Designing a minibinder against the staphylobilin-producing heme oxygenase of Staphylococcus saprophyticus subsp. saprophyticus

Target sequence: MYVVTNRIDVKKGFAEKMAPKFTQGGKIQELEGFQKVEVWLIDDEADYDQMYINTWWDSEDDFKGWLKSDAFKEAHEGKSKTKSDDSPILGNKVVKANVISELS

Starting binder: NSEEEREEKRELRESIRGLLFLIMRVSESVGQERELRSAIRYFRSVLESPGASVKELREAKELAIDVLSELVQ

Co-folded model of the target and the binder:
Amino acid sequence: MYVVTNRIDVKKGFAEKMAPKFTQGGKIQELEGFQKVEVWLIDDEADYDQMYINTWWDSEDDFKGWLKSDAFKEAHEGKSKTKSDDSPILGNKVVKANVISELS
Amino acid sequence: NSEEEREEKRELRESIRGLLFLIMRVSESVGQERELRSAIRYFRSVLESPGASVKELREAKELAIDVLSELVQ
Repeated sequence: MYVVTNRIDVKKGFAEKMAPKFTQGGKIQELEGFQKVEVWLIDDEADYDQMYINTWWDSEDDFKGWLKSDAFKEAHEGKSKTKSDDSPILGNKVVKANVISELS
Repeated sequence: NSEEEREEKRELRESIRGLLFLIMRVSESVGQERELRSAIRYFRSVLESPGASVKELREAKELAIDVLSELVQ
């Protein structure tokens, strides 16, 4: 089992509004090997909110497969530039891990 | 130097992939897949380009953050 965590730093107070949009159902539940998604709000005293958007997959290859399965024939360059200075998202970092032991 | 640049490119590509995954998920959830097709194609093309410069990757990451921000607000 493979876990991919998108660690998203956001302005303090924005995490609760954003979080439901990451866990709404849809086509992601049909992806091969997709197991679960959860959004964690990290319990700390920082001046910003840190969210961990965790996805569980049967394997690393299944996670990588979503990019290929969404390789719908529209390989077309599109330049869409939007400038925003008021973005609540401060940064992101991706962490990947294998589950090597579990109890449920 | 070129080793630092190579490492920065890898980190930028990983960040863009993570953001693109979230953009695609959320755009489906909020019913904006059509509006974001051009942006999604752009991010995909940047990730598939072996010759993308550090500048191009930084710009793509900044745009991905902005796109995701608008979707989740």

All structures and binding changes described here were computed rather than measured.

1. Introducing R37N/L63D into the starting binder improved predicted binding. On binder helix 2, Arg37 had lacked a stable partner, and Asn37 only grazed target Phe72 and His76. On helix 3, Asp63 gave up the leucine's packing against target Ser80 and Lys81. These contacts did not explain the gain. The variant became the template, the best design so far and the basis for further substitutions.

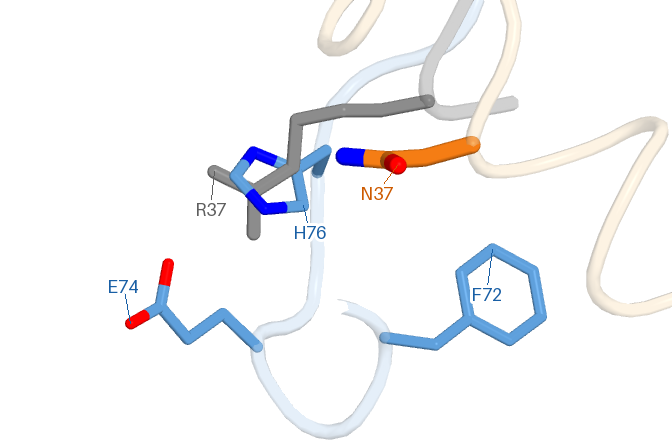
R37N beside target Phe72, Glu74 and His76, with the old side chain gray, the new one orange and target residues blue. In every panel, a dashed line is a polar contact in that particular model; the discussion ignores those that don't recur across predictions.

2. Compared with the template, the binder carrying F21L/I65A showed a probable loss of predicted affinity. Phe21 on helix 1 had rested against target Ile28, Thr55, Trp57 and Trp66, whereas leucine met Phe63, Trp66 and Leu67, perhaps filling this largely hydrophobic pocket less well. Ala65 on helix 3 still touched target Ile89. Neither substitution was kept.

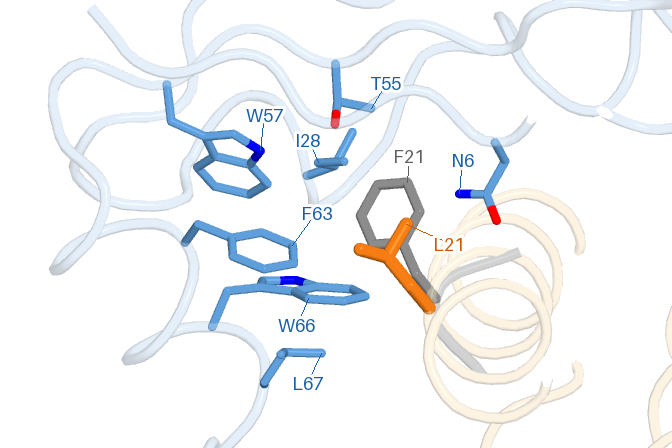
F21L among target Ile28, Thr55, Trp57, Phe63, Trp66 and Leu67.

3. The R17Y/N37H/S69L variant was predicted to bind less tightly than the template. Tyr17 on helix 1 added target Phe63 and Trp66 to the arginine's contact with Leu67, and His37 hydrogen-bonded to the backbone of target Glu74. On helix 3, however, Leu69 could not keep the serine's hydrogen bond to target Ser87, a loss that may have outweighed the additions. The template stood.

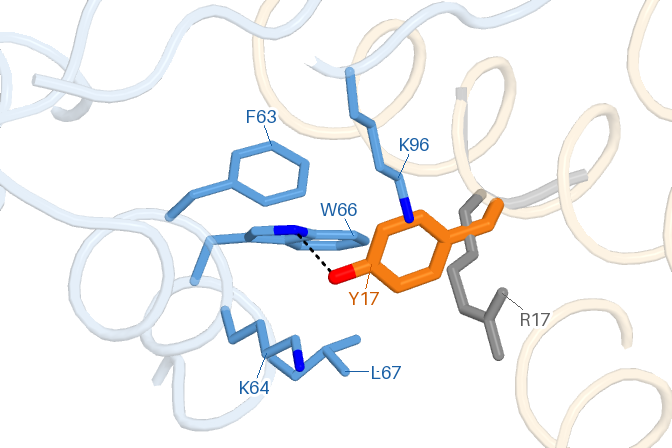
R17Y with target Phe63, Trp66, Leu67 and Lys96.

4. Introducing I65W/V72W produced no clear shift in predicted binding. On helix 3, Trp65 extended from target Ile89 to Leu90 and Gly91 and hydrogen-bonded to Ser87. Trp72 reached well beyond the valine's contact with target Met18, meeting Ile8, Phe14, Phe22 and others. The wider contact brought no evident benefit, and neither tryptophan was retained.

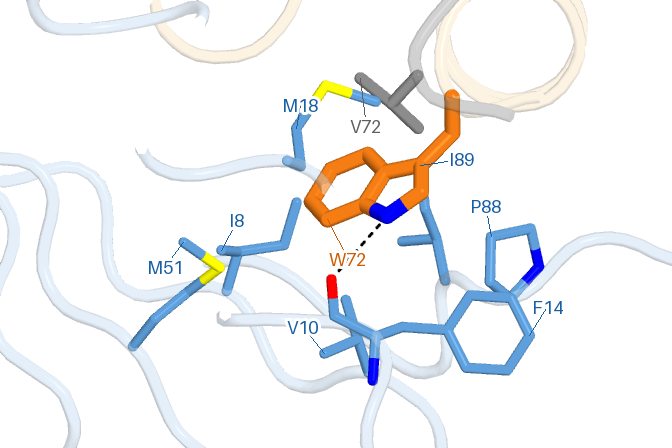
V72W with target Ile8, Val10, Phe14, Met18 and Ile89.

5. Relative to the template, the binder carrying E11W/E28W/E35Y probably lost modelled affinity. On helix 1, Trp11 replaced a salt bridge to target Lys93 with packing, and Trp28 lost a hydrogen bond to the backbone of target Lys27. Tyr35 on helix 2 met target Lys81. Binder Glu33 also lost its salt bridge to target Lys27, suggesting that acids suited these lysines better than rings did. The variant was dropped.

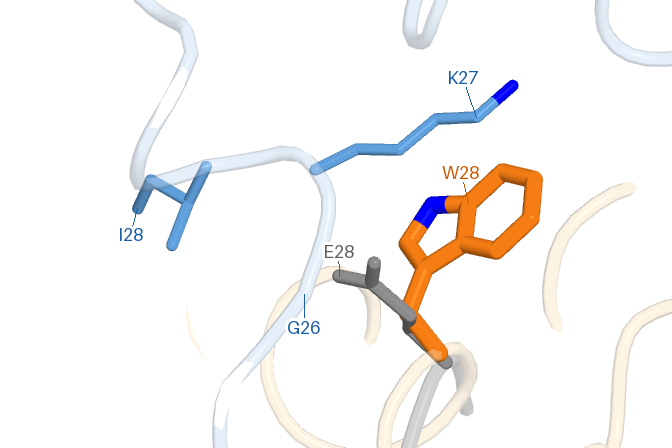
E28W beside target Gly26, Lys27 and Ile28.

6. The F21Y/R41W variant probably bound less tightly than the template in the prediction. Tyr21 hydrogen-bonded to target Thr55 but, like leucine earlier, lost Ile28 and Trp57, so the hydroxyl may have displaced the ring. On helix 2, Trp41 lay against target Ala75, whereas arginine had only brushed Phe72. The template was unchanged.

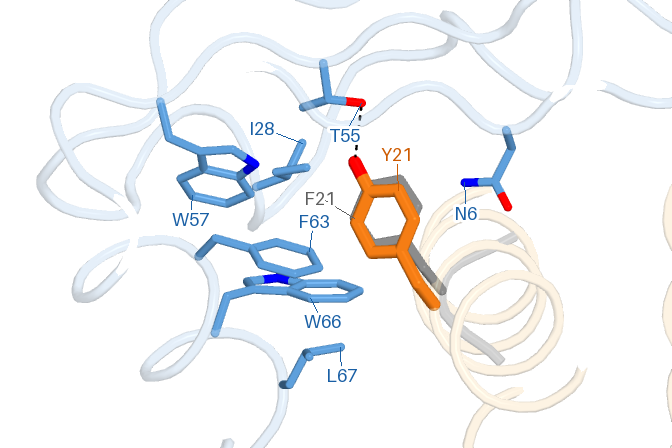
F21Y among target Ile28, Thr55, Trp57, Phe63 and Trp66.

7. Introducing V30Q/N37A gave an improvement in predicted binding. Ala37 settled against target Phe72 and Ala75, and its methyl group plausibly suited those nonpolar side chains better than the loosely placed amide had. Gln30 on helix 1 loosened the valine's contact with target Lys21. Both substitutions were carried forward, their separate effects unknown.

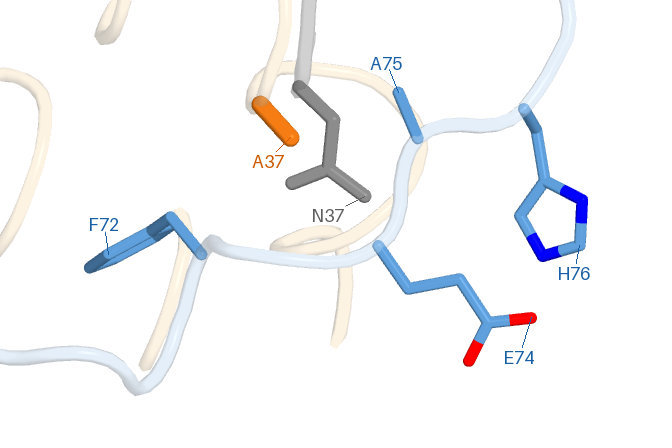
N37A with target Phe72, Glu74, Ala75 and His76.

8. Against the template, the binder carrying E35H/S69I showed a large loss of predicted affinity. His35, like the glutamate, only skimmed the target loop around His76. Ile69 touched target Ser87, Pro88 and Ile89 but forfeited the hydrogen bond to Ser87. Together with the earlier leucine, this suggested a preference for a small polar residue at binder position 69. The variant was set aside.

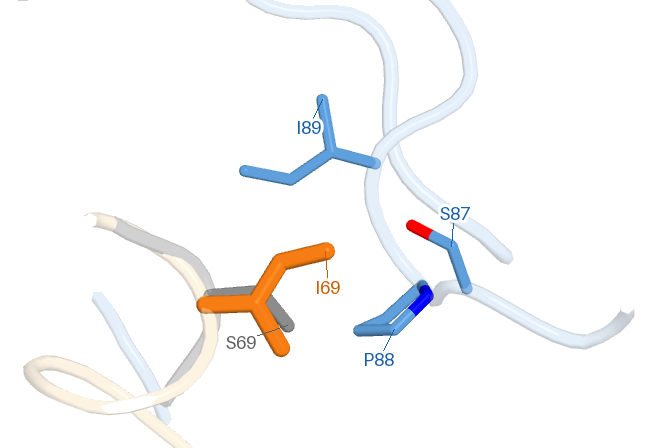
S69I beside target Ser87, Pro88 and Ile89.

9. The V26Q/I65E variant was computed to bind less tightly than the template. Gln26 on helix 1 stayed against target Phe22 and hydrogen-bonded to the Lys21 backbone, while Glu65 stayed against target Ile89 and hydrogen-bonded to Asn92. The new bonds may not have repaid the cost of stripping water from polar groups beside hydrophobic residues. Neither change was kept.

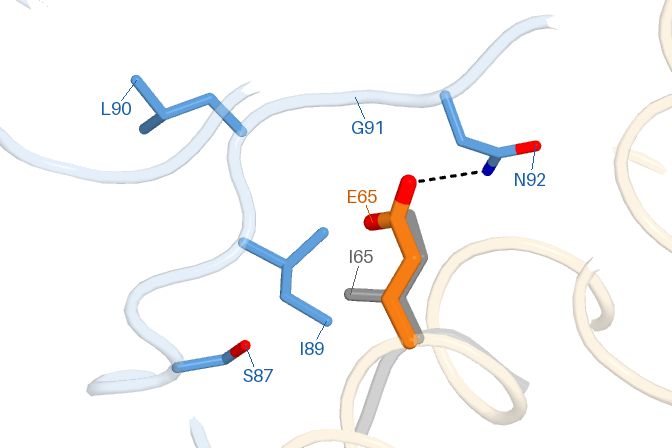
I65E with target Ser87, Ile89 and Asn92.

10. Introducing M24F/E70L/V72E brought a steep decline in predicted binding. On helix 1, Phe24 left the methionine's target partners Trp66 and Leu67 and lay against Ala71 and Phe72. On helix 3, Leu70 added target Ser84, while Glu72 gained a salt bridge to target Lys21 but lost Phe22. Poorer hydrophobic packing was one possible cause, and the template stood.

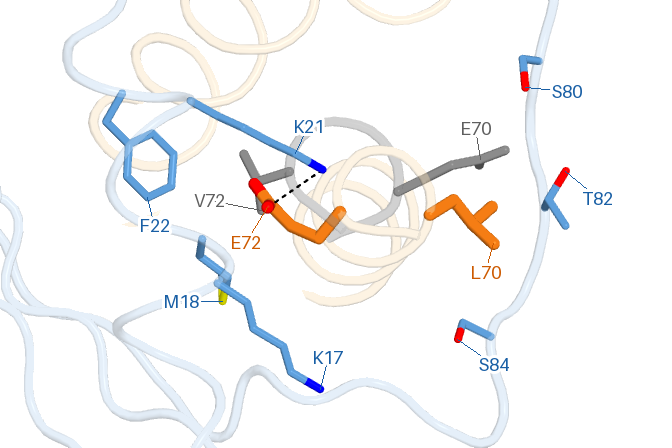
V72E and E70L with target Met18, Lys21, Phe22, Thr82 and Ser84.

11. Compared with the template, the binder carrying M24R/S45R/D63Y/E70D gained predicted affinity. Arg24 preserved packing against target Trp66 and added hydrogen bonds to the backbones of Trp66, Leu67 and Ser69. From previously unengaged positions, Arg45 on helix 2 formed a salt bridge with target Glu77, and Tyr63 hydrogen-bonded to target Ser80. Binder Asp70 bonded to the backbone of target Lys83. Polar partners seemed to suit this long target loop, and all four substitutions entered the template.

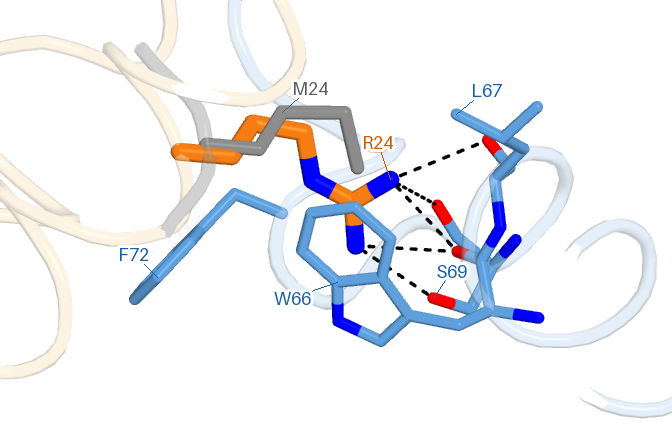
M24R with target Trp66, Leu67, Ser69 and Phe72.

12. The R17F/S38G/Y42F variant was predicted to bind more tightly than the template. Arg17 by then had no lasting partner, whereas Phe17 lay against target Phe63, Leu67, Val94 and Lys96, a plausible seat for a nonpolar ring. On helix 2, Gly38 preserved the backbone hydrogen bond with target Gly78, and Phe42 kept the tyrosine's contacts with target Glu77 and Lys79. All three were adopted.

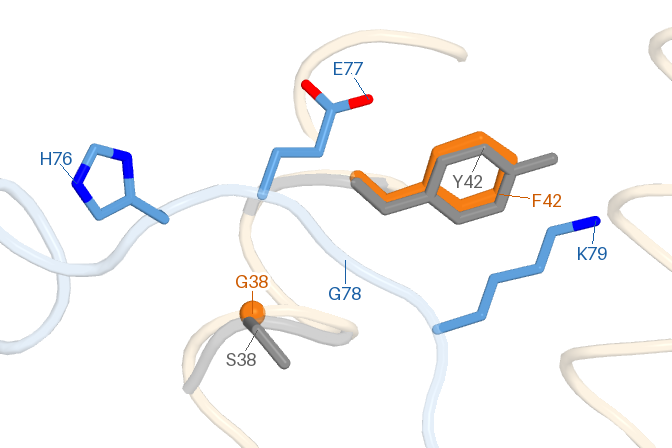
S38G and Y42F beside target His76, Glu77, Gly78 and Lys79.

13. Introducing R25M/S29G left predicted binding about the same. On helix 1, Met25 gave up the arginine's hydrogen bond to the target Phe22 backbone but added packing against Phe22 and Val37. Gly29 lost the serine's hydrogen bond to target Gln24. Hydrophobic gains may have balanced polar losses, and the template was retained.

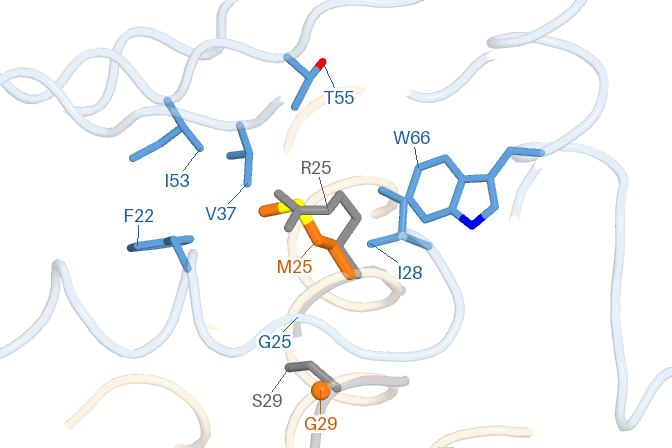
R25M and S29G with target Phe22, Gly25, Ile28, Val37 and Trp66.

14. Relative to the template, the binder carrying R41F/Y63D showed a large drop in computed affinity. Arg41 had come to form a salt bridge with target Asp70 and hydrogen bonds to the backbones of Phe72, Lys73 and Ala75, while phenylalanine merely touched Ala75. Asp63 traded the tyrosine's bonds to target Ser80 for salt bridges with Lys79 and Lys81. Since Asp63 had been tolerated earlier, losing Arg41 seemed the likelier cause. Both changes were discarded.

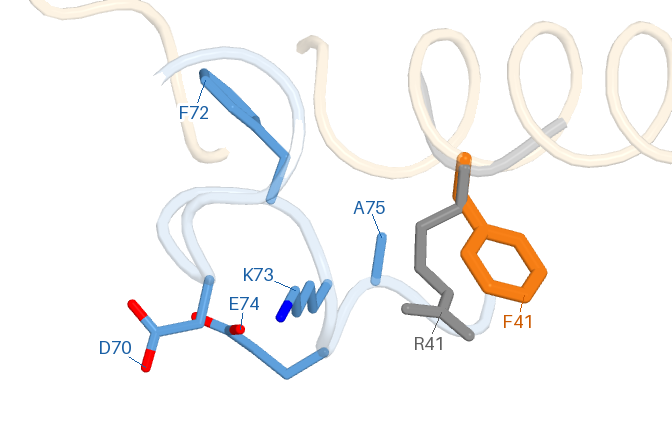
R41F with target Asp70, Phe72, Lys73 and Ala75.

15. The R25W/A39Q/Y63Q variant was modelled as binding more tightly than the template. Trp25 kept the hydrogen bond to the target Phe22 backbone and extended its packing from Ile28 and Trp66 to Phe22, Phe34, Val37, Thr55 and Trp57. The indole apparently combined a donor, as in arginine, with nonpolar bulk, as in methionine. Gln39 on helix 2 lost a backbone bond with target Gly78, and Gln63 retained only target Lys79. This variant became the template.

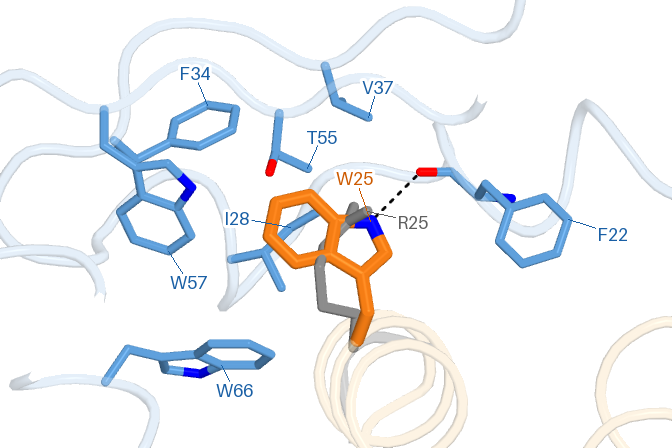
R25W among target Phe22, Ile28, Phe34, Val37, Thr55, Trp57 and Trp66.

16. Introducing F17R/W25I/G38S/F42Y caused a sharp decline in predicted binding. Ile25 touched only target Trp66, and Arg17 only target Leu67. Ser38 and Tyr42 maintained the existing loop contacts, so the loss probably arose from vacating the hydrophobic sites facing helix 1. None of the changes was kept.

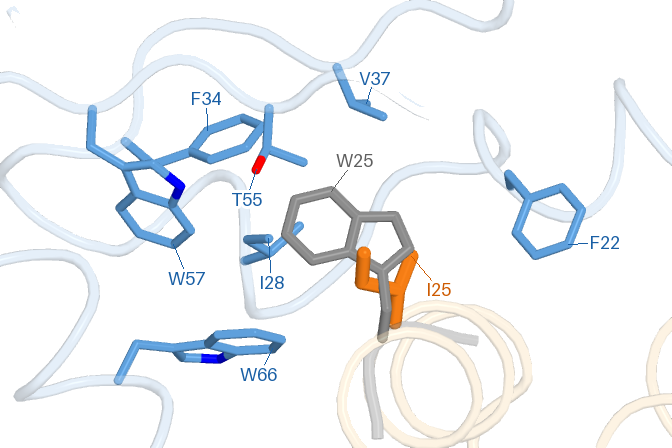
W25I among target Phe22, Ile28, Phe34, Trp57 and Trp66.

17. Compared with the template, the binder carrying W25L/Q39A/R41S lost predicted affinity. Leu25 reached target Phe22, Ile28 and Val37 but lacked the tryptophan's breadth and hydrogen bond. Ser41 made none of the arginine's loop contacts, and Ala39 gave up only marginal ones. The changes at binder positions 25 and 41 could each have contributed, and the template stood.

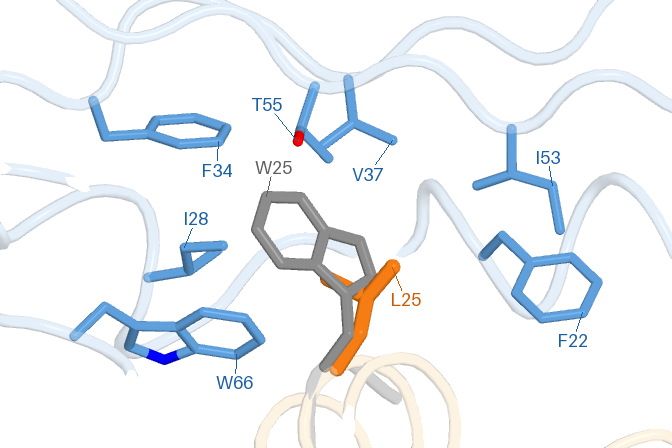
W25L with target Phe22, Ile28, Phe34, Val37 and Trp66.

18. The E33I/F42E/R44L/D66Y variant was expected to bind less tightly than the template. On helix 2, Ile33 and Leu44 removed salt bridges to target Lys27 and Asp70, respectively, and Glu42 lost the ring's contact with target Glu77 and Lys79. On helix 3, Tyr66 exchanged a hydrogen bond to target Thr82 for packing against Lys83, Ser84 and Ser87. That packing apparently could not offset the losses, and the variant was dropped.

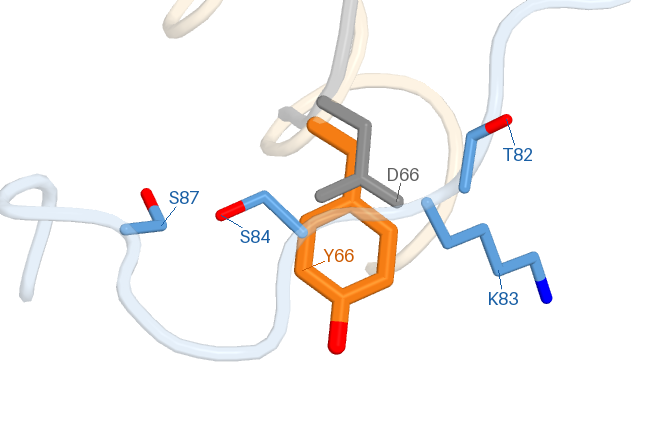
D66Y with target Thr82, Lys83, Ser84 and Ser87.

The best design overall was variant 15, which had a confidently modelled interface and was predicted to bind far better than the starting binder. It carried R17F/M24R/R25W/V30Q/R37A/S38G/A39Q/Y42F/S45R/L63Q/E70D.

Final sequence: NSEEEREEKRELRESIFGLLFLIRWVSESQGQERELAGQIRFFRRVLESPGASVKELREAKEQAIDVLSDLVQ

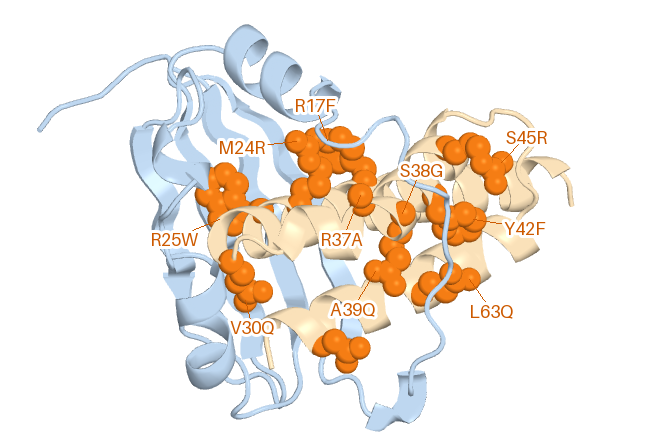
The whole final complex, with the target pale blue, the binder pale orange and the side chains that differ from the start shown as orange spheres.

Because substitutions always came in groups, preferences at single positions remained inferences. On binder helix 1, the predictions favored an aromatic core of Phe17, Phe21 and Trp25, alongside Leu22 and Val26, against the hydrophobic surface around target Phe22, Phe63 and Trp66. Around that core they favored charged side chains with definite partners: binder Arg24 with the target backbone, Glu33 with target Lys27, Arg41 and Arg44 with target Asp70, and Arg45 with target Glu77. Small residues at binder positions 37 and 38 and a ring at 42 suited the long target loop. On helix 3, the favored pattern was nonpolar residues at 65 and 72, with Asp66 and Ser69 hydrogen-bonding to target Thr82 and Ser87.

The predictions argued against shrinking binder Trp25, altering Phe21, replacing Arg41, putting a hydrophobic residue at 69, or placing glutamine at 26 or glutamate at 65 or 72. Added bulk alone was not enough, and the favored designs filled the hydrophobic pocket while keeping polar links to the loop beside it.